Biochemist: The target is a polymerase beta nucleotidyltransferase domain-containing protein from Bacteroidota: MVIKENYCRAEEIGLSNEDLNKIRLVFTSFSKIEQVLLYGSRAKGSAKTYSDIDITLIGDYLDLNTKYNLDLALDDLYLPYTFDISIFSNIDNPDLLSHIERMGKLLYTI

The starting antibody Fv is: VH: QVQLQESGPGLVKPSQTLSLTCSFSGFSLTGLLEAVGWIRQPSGKGLEWLAHIYGNGDTAYNPSLKSRLTISKDTSKNQVSLKITSVTAADTAVYFCARVTIVNLEKNSWGQGTLVTVSS VL: DIQMTQSTSSLSASVGDRVTITCRASQSVFDALNWYQQKPGKAVKLLIYWASSLQSGVPSRFSGSGSGTDYTLTISSLQQEDFATYFCQQYISNQWTFGQGTKLEIK

A model of the two together, with the target as the first chain:
Amino acid sequence: MVIKENYCRAEEIGLSNEDLNKIRLVFTSFSKIEQVLLYGSRAKGSAKTYSDIDITLIGDYLDLNTKYNLDLALDDLYLPYTFDISIFSNIDNPDLLSHIERMGKLLYTI
Amino acid sequence: QVQLQESGPGLVKPSQTLSLTCSFSGFSLTGLLEAVGWIRQPSGKGLEWLAHIYGNGDTAYNPSLKSRLTISKDTSKNQVSLKITSVTAADTAVYFCARVTIVNLEKNSWGQGTLVTVSS
Amino acid sequence: DIQMTQSTSSLSASVGDRVTITCRASQSVFDALNWYQQKPGKAVKLLIYWASSLQSGVPSRFSGSGSGTDYTLTISSLQQEDFATYFCQQYISNQWTFGQGTKLEIK
């Protein structure tokens, strides 16, 4: 498990508090999700207003069905963002793993 | 307009299983962002969350009670049910069902409650 | 587990008073916090959602504020019908946890 100490603030990642709070609330409906980390341009502070929201899911029992249902639930928020969702244990790209470790930001933990 | 109504046995003997039904109208519990849950209130005491179920069937249970609780739904009947096994006098309370949804938080609403007494 | 604490269990006030009820979370709830009103023998009524958003039909004398772990419900000028018990509730976790309640009584 990747340990991040503090929840990120909405302004750090270019979101409103309202949008971020809605996104976090969606994660609570998925008991298999133990942690969600944000990465990519929003984690670097270089995001444009409608840049993708790149997230990776941490949990021992995550499967493709959880990922698909999460994508549908986030889409139901009717927010103007595209979510790019991955399962952390499935990432084998060393550059991506290094980026997440260095720059990843905590969105949600149980 | 959203309405929720609890129904239950009124009186249950110790050690039996308490069964409760929440019947609702004005929405269908099908969305991934909607839940119906159960909260109870012993006389003169605070509110205690018991369990909830989402439109996709995912559930959550109060950890202190989860071995005794089962929540389920019947989407076609617009009903959510709760069973509590091995009841004692500590389970005497008013039982509420409630809707919570992320999309339209202002539409969150509670039923009127139903009293259940556990007594010999 | 997130615990919600309302440190004041009972509060006496007079019509016209400004009343403040506080709620503290054991960890940040990110404004995923509701305030409810309950009168004896009555259904629980939603007053405030998202920490500060006023529910439709709720008088403007009610307001919510705070962030992180510390939240406040304020009644700016207490009316006779406001004597009730008030609960906070967080919903950021997969457990809907409530404060113990604050009973507001007529002095």

Where do they meet?

Structural biologist: Mainly on the target's helical stretches around L25 and A73. Numbering is sequential along each chain; antibody residues are marked heavy or light, and the rest are the target's. All structures and binding changes here are computed, with no measurement to confirm them.

Biochemist: Light F30 lies against Y7 and R24, with a backbone hydrogen bond to N21, while light W50 covers N21, K22 and L25. Does light F30Y/W50E make it bind better?

Structural biologist: No, it is predicted to bind worse, and no reliable pose emerges. A carboxylate may be a poor cover for L25, but either swap could be responsible.

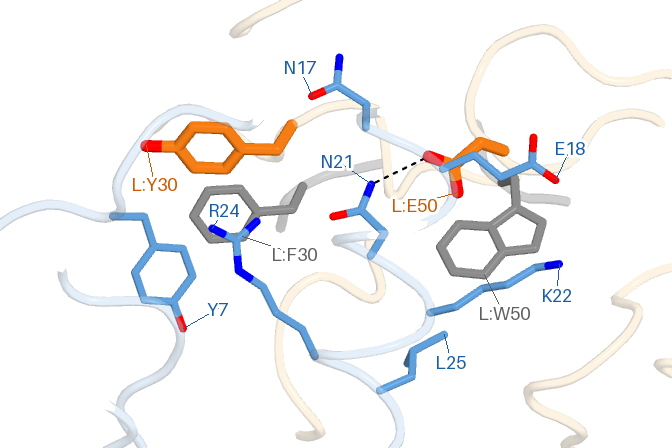
Light F30Y/W50E near Y7, N21, K22, R24 and L25, with old side chains gray, new ones orange and target residues blue. These views use one predicted model apiece and draw its polar contacts as dashes; the description keeps to bonds found in a majority of the models.

Biochemist: Heavy D58 grazes the target's S29 and F30, and heavy I102 rests on L25. Is heavy D58S/I102E a gain in affinity?

Structural biologist: No, predicted affinity falls sharply, and the pose is uncertain. Charge beside hydrophobic L25 is a plausible cause, though the swaps aren't separated.

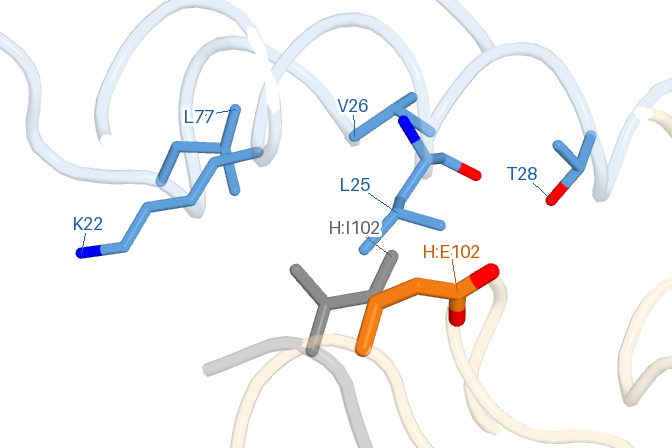
Heavy I102E near K22, L25, V26 and L77.

Biochemist: Heavy L33 nestles among V26, A73 and D76. Before I order heavy L33F, does it hurt binding?

Structural biologist: Yes, modelled binding suffers. There is no dependable pose to inspect, but the ring may be too bulky for that space.

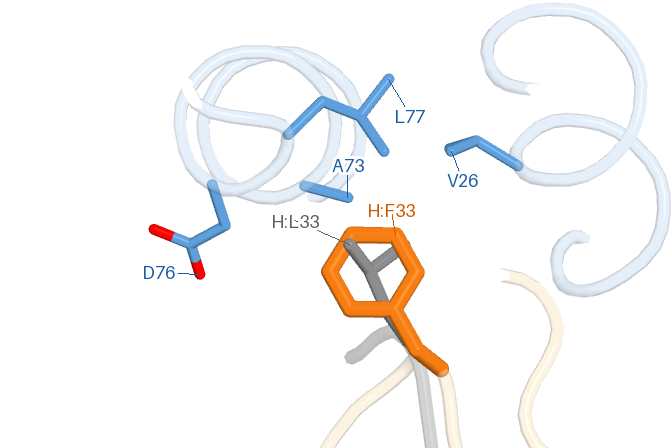
Heavy L33F near V26, A73, D76 and L77.

Biochemist: Light I92 contacts R24 and L25. Does light I92F tend to improve or spoil binding?

Structural biologist: It improves predicted binding greatly, and this design becomes the parent. Phenylalanine keeps R24 and trades L25 for Y7, T28 and Y108. Its broad ring probably suits those aromatic neighbors and spans a patch isoleucine cannot.

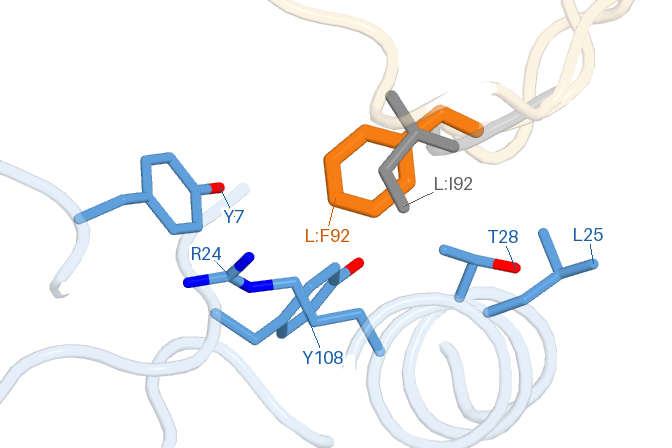
Light I92F near Y7, R24, T28 and Y108.

Biochemist: Heavy Y54 leans on S29, and light N94 just brushes T28. Does heavy Y54P/light N94R bind better?

Structural biologist: Yes, computed binding goes up, and both swaps carry forward. The proline has no lasting target contact, while the arginine lies along T28 and S31 and hydrogen-bonds to the S29 backbone. Its reach may explain the gain, but the credit belongs to the pair.

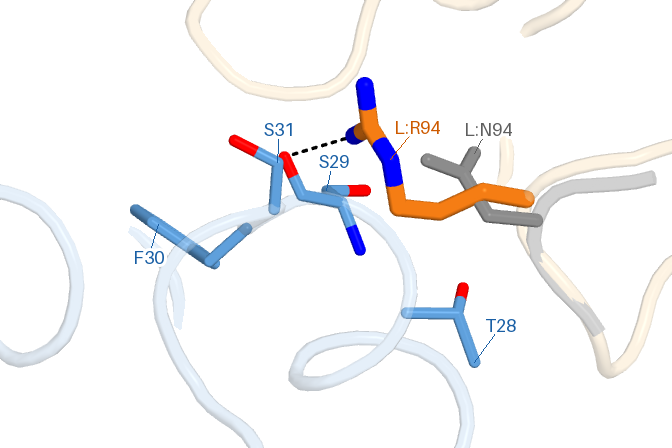
Light N94R near T28, S29 and S31.

Biochemist: Light F92 now meets Y7, R24, T28 and Y108. Does light F92Y raise affinity?

Structural biologist: No, it reduces predicted affinity. Tyrosine keeps those neighbors and adds a hydrogen bond to Y7 and a backbone one with T28. The contacts don't explain the loss; perhaps stripping water from the hydroxyl costs more than bonding repays.

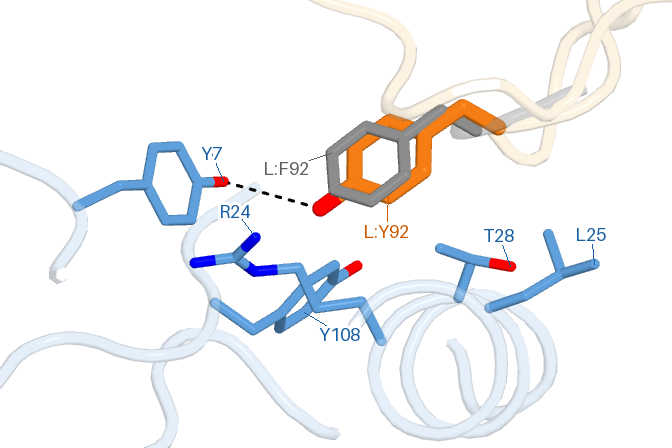
Light F92Y near Y7, R24, T28 and Y108.

Biochemist: Light Q95 has no consistent contact with the target. Would light Q95P hurt?

Structural biologist: Yes, binding is expected to suffer badly, with no trustworthy pose. Proline restricts the backbone and may distort the loop carrying light F92 and light R94.

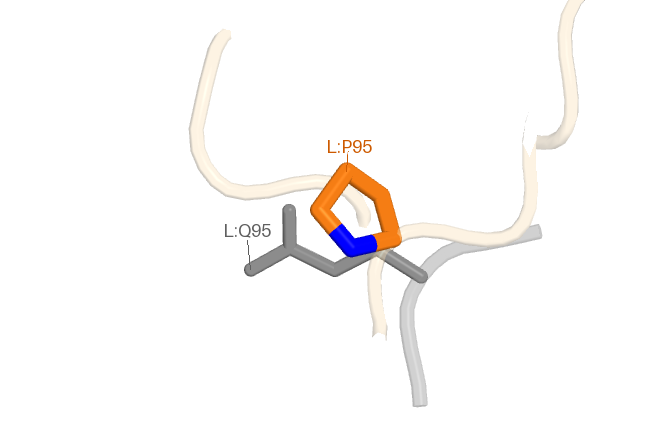
Light Q95P laid onto the parent's pose, with no target residue close enough to draw.

Biochemist: Light W50 sits over N21, K22 and L25. Does light W50A improve binding or spoil it?

Structural biologist: It spoils modelled binding severely. Alanine holds no steady contact, and light F92 loses T28 and Y108. The large indole probably both covers the helix and helps orient the antibody.

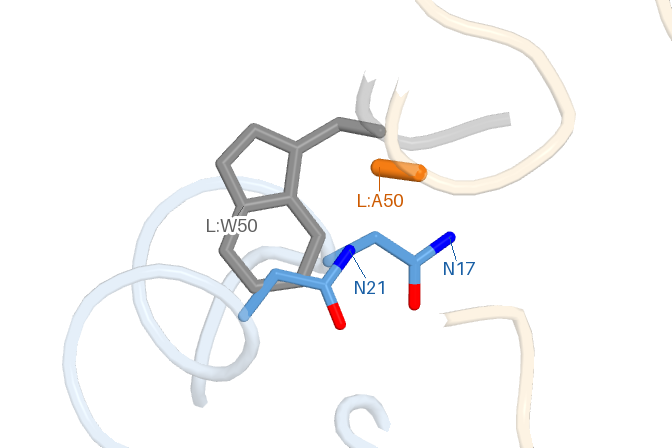
Light W50A near N17 and N21, with the parent laid onto the new pose.

Biochemist: Heavy T101 makes no persistent contact, while light F92 touches Y7, R24, T28 and Y108. Does heavy T101V/light F92Y bind better?

Structural biologist: No, predicted binding is worse. The new valine stays off the target, the tyrosine again keeps its neighbors and hydrogen-bonds to Y7, and heavy V103 gains L77. The tyrosine is the likelier cause, since it also loses alone.

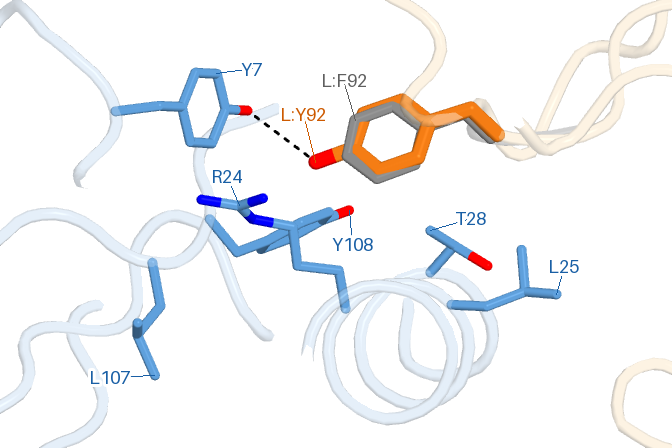
Light F92Y near Y7, R24, T28, L107 and Y108.

Biochemist: In this parent, heavy D58 hydrogen-bonds to the side chain and backbone of S31, and heavy I102 contacts L25. Is heavy D58I/I102V an affinity gain?

Structural biologist: No, computed affinity drops steeply. The new residues still touch S31 and L25, but the hydrogen bonds vanish. Although heavy L32 gains the target's F30, light F92 loses T28 and Y108, and light R94 loses its S29 bond. Lost polar anchoring and thinner cover over L25 could both contribute.

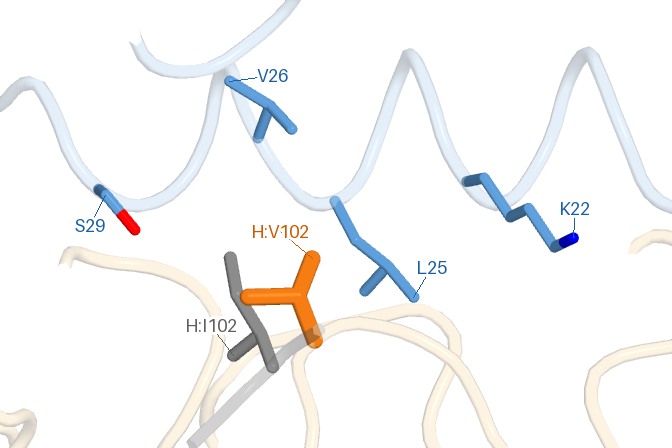
Heavy I102V near K22, L25, V26 and S29.

Biochemist: Light R94 runs along T28 and S31 and bonds to the S29 backbone. Before light R94K goes on the order sheet, does it hurt?

Structural biologist: Yes, predicted binding suffers. Lysine touches S29 and keeps that bond, but leaves T28 and S31. Heavy D58 loses its S31 backbone bond, light F92 loses Y7, and heavy L32 gains the target's F30. Positive charge alone appears insufficient.

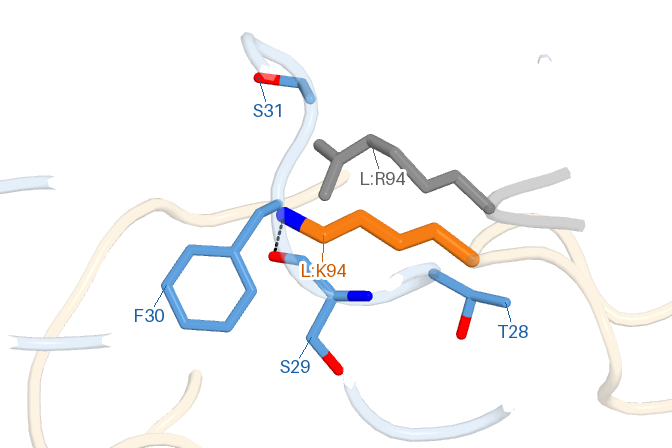
Light R94K near T28, S29 and S31.

Biochemist: From the same arginine, touching T28, S29 and S31, does light R94Q tend to improve or spoil binding?

Structural biologist: It seems to do neither in the predictions, so the parent keeps arginine. Glutamine bonds to the T28 backbone and rests against S31. That apparently suffices without a charge, even though heavy D58 loses its S31 bonds and light F92 loses Y7.

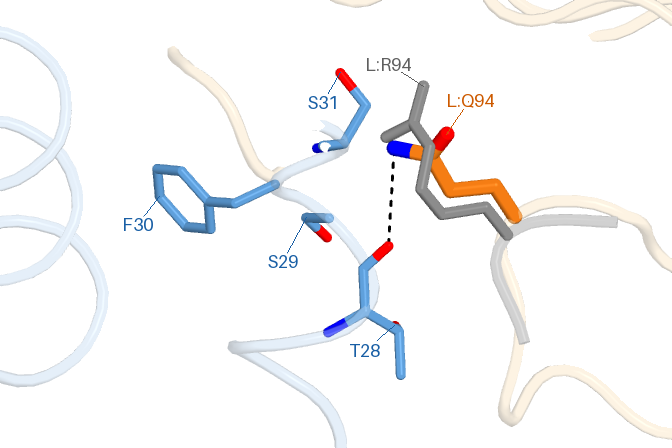
Light R94Q near T28, S29 and S31.

Biochemist: Light R94G removes the side chain spanning T28 to S31. Does that bind better?

Structural biologist: No, it is modelled to bind worse. Glycine only skims T28; again light F92 loses Y7 and heavy L32 gains the target's F30. Glutamine shares those shifts, so the missing S31 contact, also absent with lysine, is a likelier explanation.

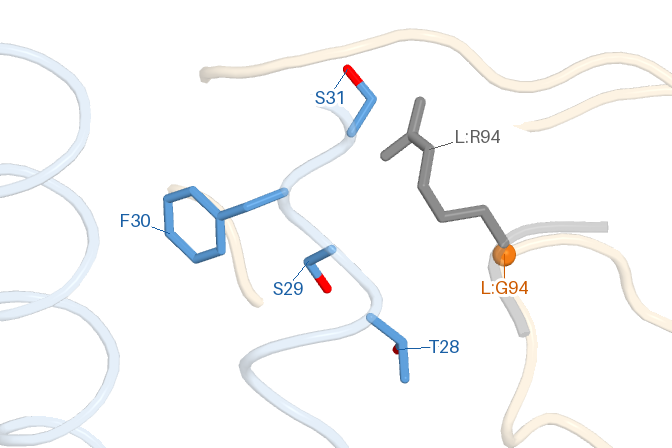
Light R94G near T28, S29 and S31.

Biochemist: Light Y91 presses on L25. Is light Y91L a gain-of-affinity swap?

Structural biologist: Yes, predicted affinity improves, making this the parent. Leucine only grazes L25 and T28, but heavy V103 gains K22 and L77, and heavy L105 reaches L25. Light F92 lets go of Y7, and light R94 stops packing against T28. The smaller side chain may let heavy CDR3 settle closer.

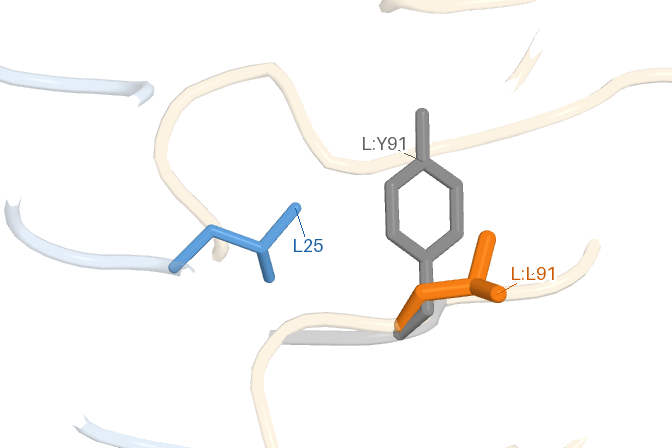
Light Y91L near L25.

Biochemist: Heavy L32 touches N69, and light A32 touches L25. Before I order heavy L32V/light A32L, does it hurt?

Structural biologist: Yes, computed binding suffers greatly. The valine shifts to the target's S29 and F30, with a backbone hydrogen bond to S29, and light R94 regains T28 packing. The new leucine keeps L25, but light W50 and heavy L105 lose it, and heavy V103 loses K22. Crowding around L25 is plausible, though neither swap is isolated.

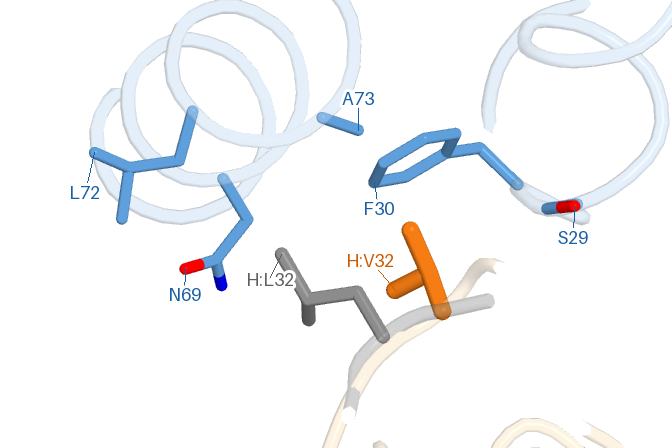
Heavy L32V near the target's S29, F30, N69 and A73.

Biochemist: Which design comes out best overall?

Structural biologist: The one carrying heavy Y54P and light Y91L/I92F/N94R, predicted to bind far better than the start: VH: QVQLQESGPGLVKPSQTLSLTCSFSGFSLTGLLEAVGWIRQPSGKGLEWLAHIPGNGDTAYNPSLKSRLTISKDTSKNQVSLKITSVTAADTAVYFCARVTIVNLEKNSWGQGTLVTVSS VL: DIQMTQSTSSLSASVGDRVTITCRASQSVFDALNWYQQKPGKAVKLLIYWASSLQSGVPSRFSGSGSGTDYTLTISSLQQEDFATYFCQQLFSRQWTFGQGTKLEIK

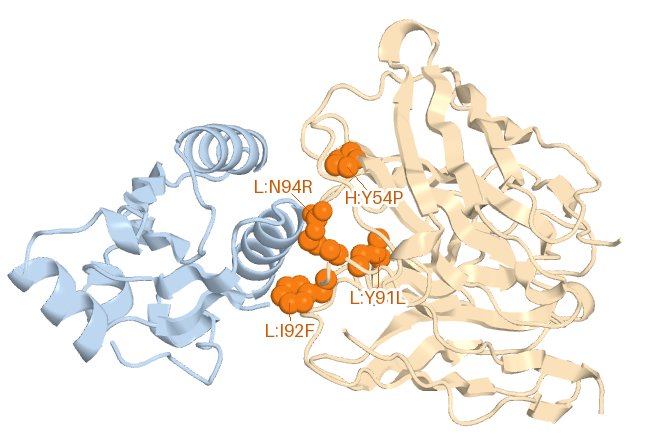
The whole final complex, with the target pale blue, the antibody pale orange and side chains that differ from the start as orange spheres.

Biochemist: What does this target want from a binder?

Structural biologist: The predictions favor a snug nonpolar collar around L25, built from light W50, light A32 and heavy I102, V103 and L105, with leucine preferred to tyrosine at light 91. Beside it, light F30 covers Y7 and R24, while heavy L32 and heavy L33 meet N69 and A73. They favor phenylalanine at light 92, against R24, T28 and Y108, and arginine or glutamine at light 94, touching S31 and bonding to nearby backbone. Heavy D58 also bonds to S31, though those bonds can apparently be spared.

They disfavor alanine at light 50, tyrosine at light 92, lysine or glycine at light 94, proline at light 95 and phenylalanine at heavy 33. Acidic or bulkier side chains beside L25 look unfavorable too, though that evidence comes from paired swaps.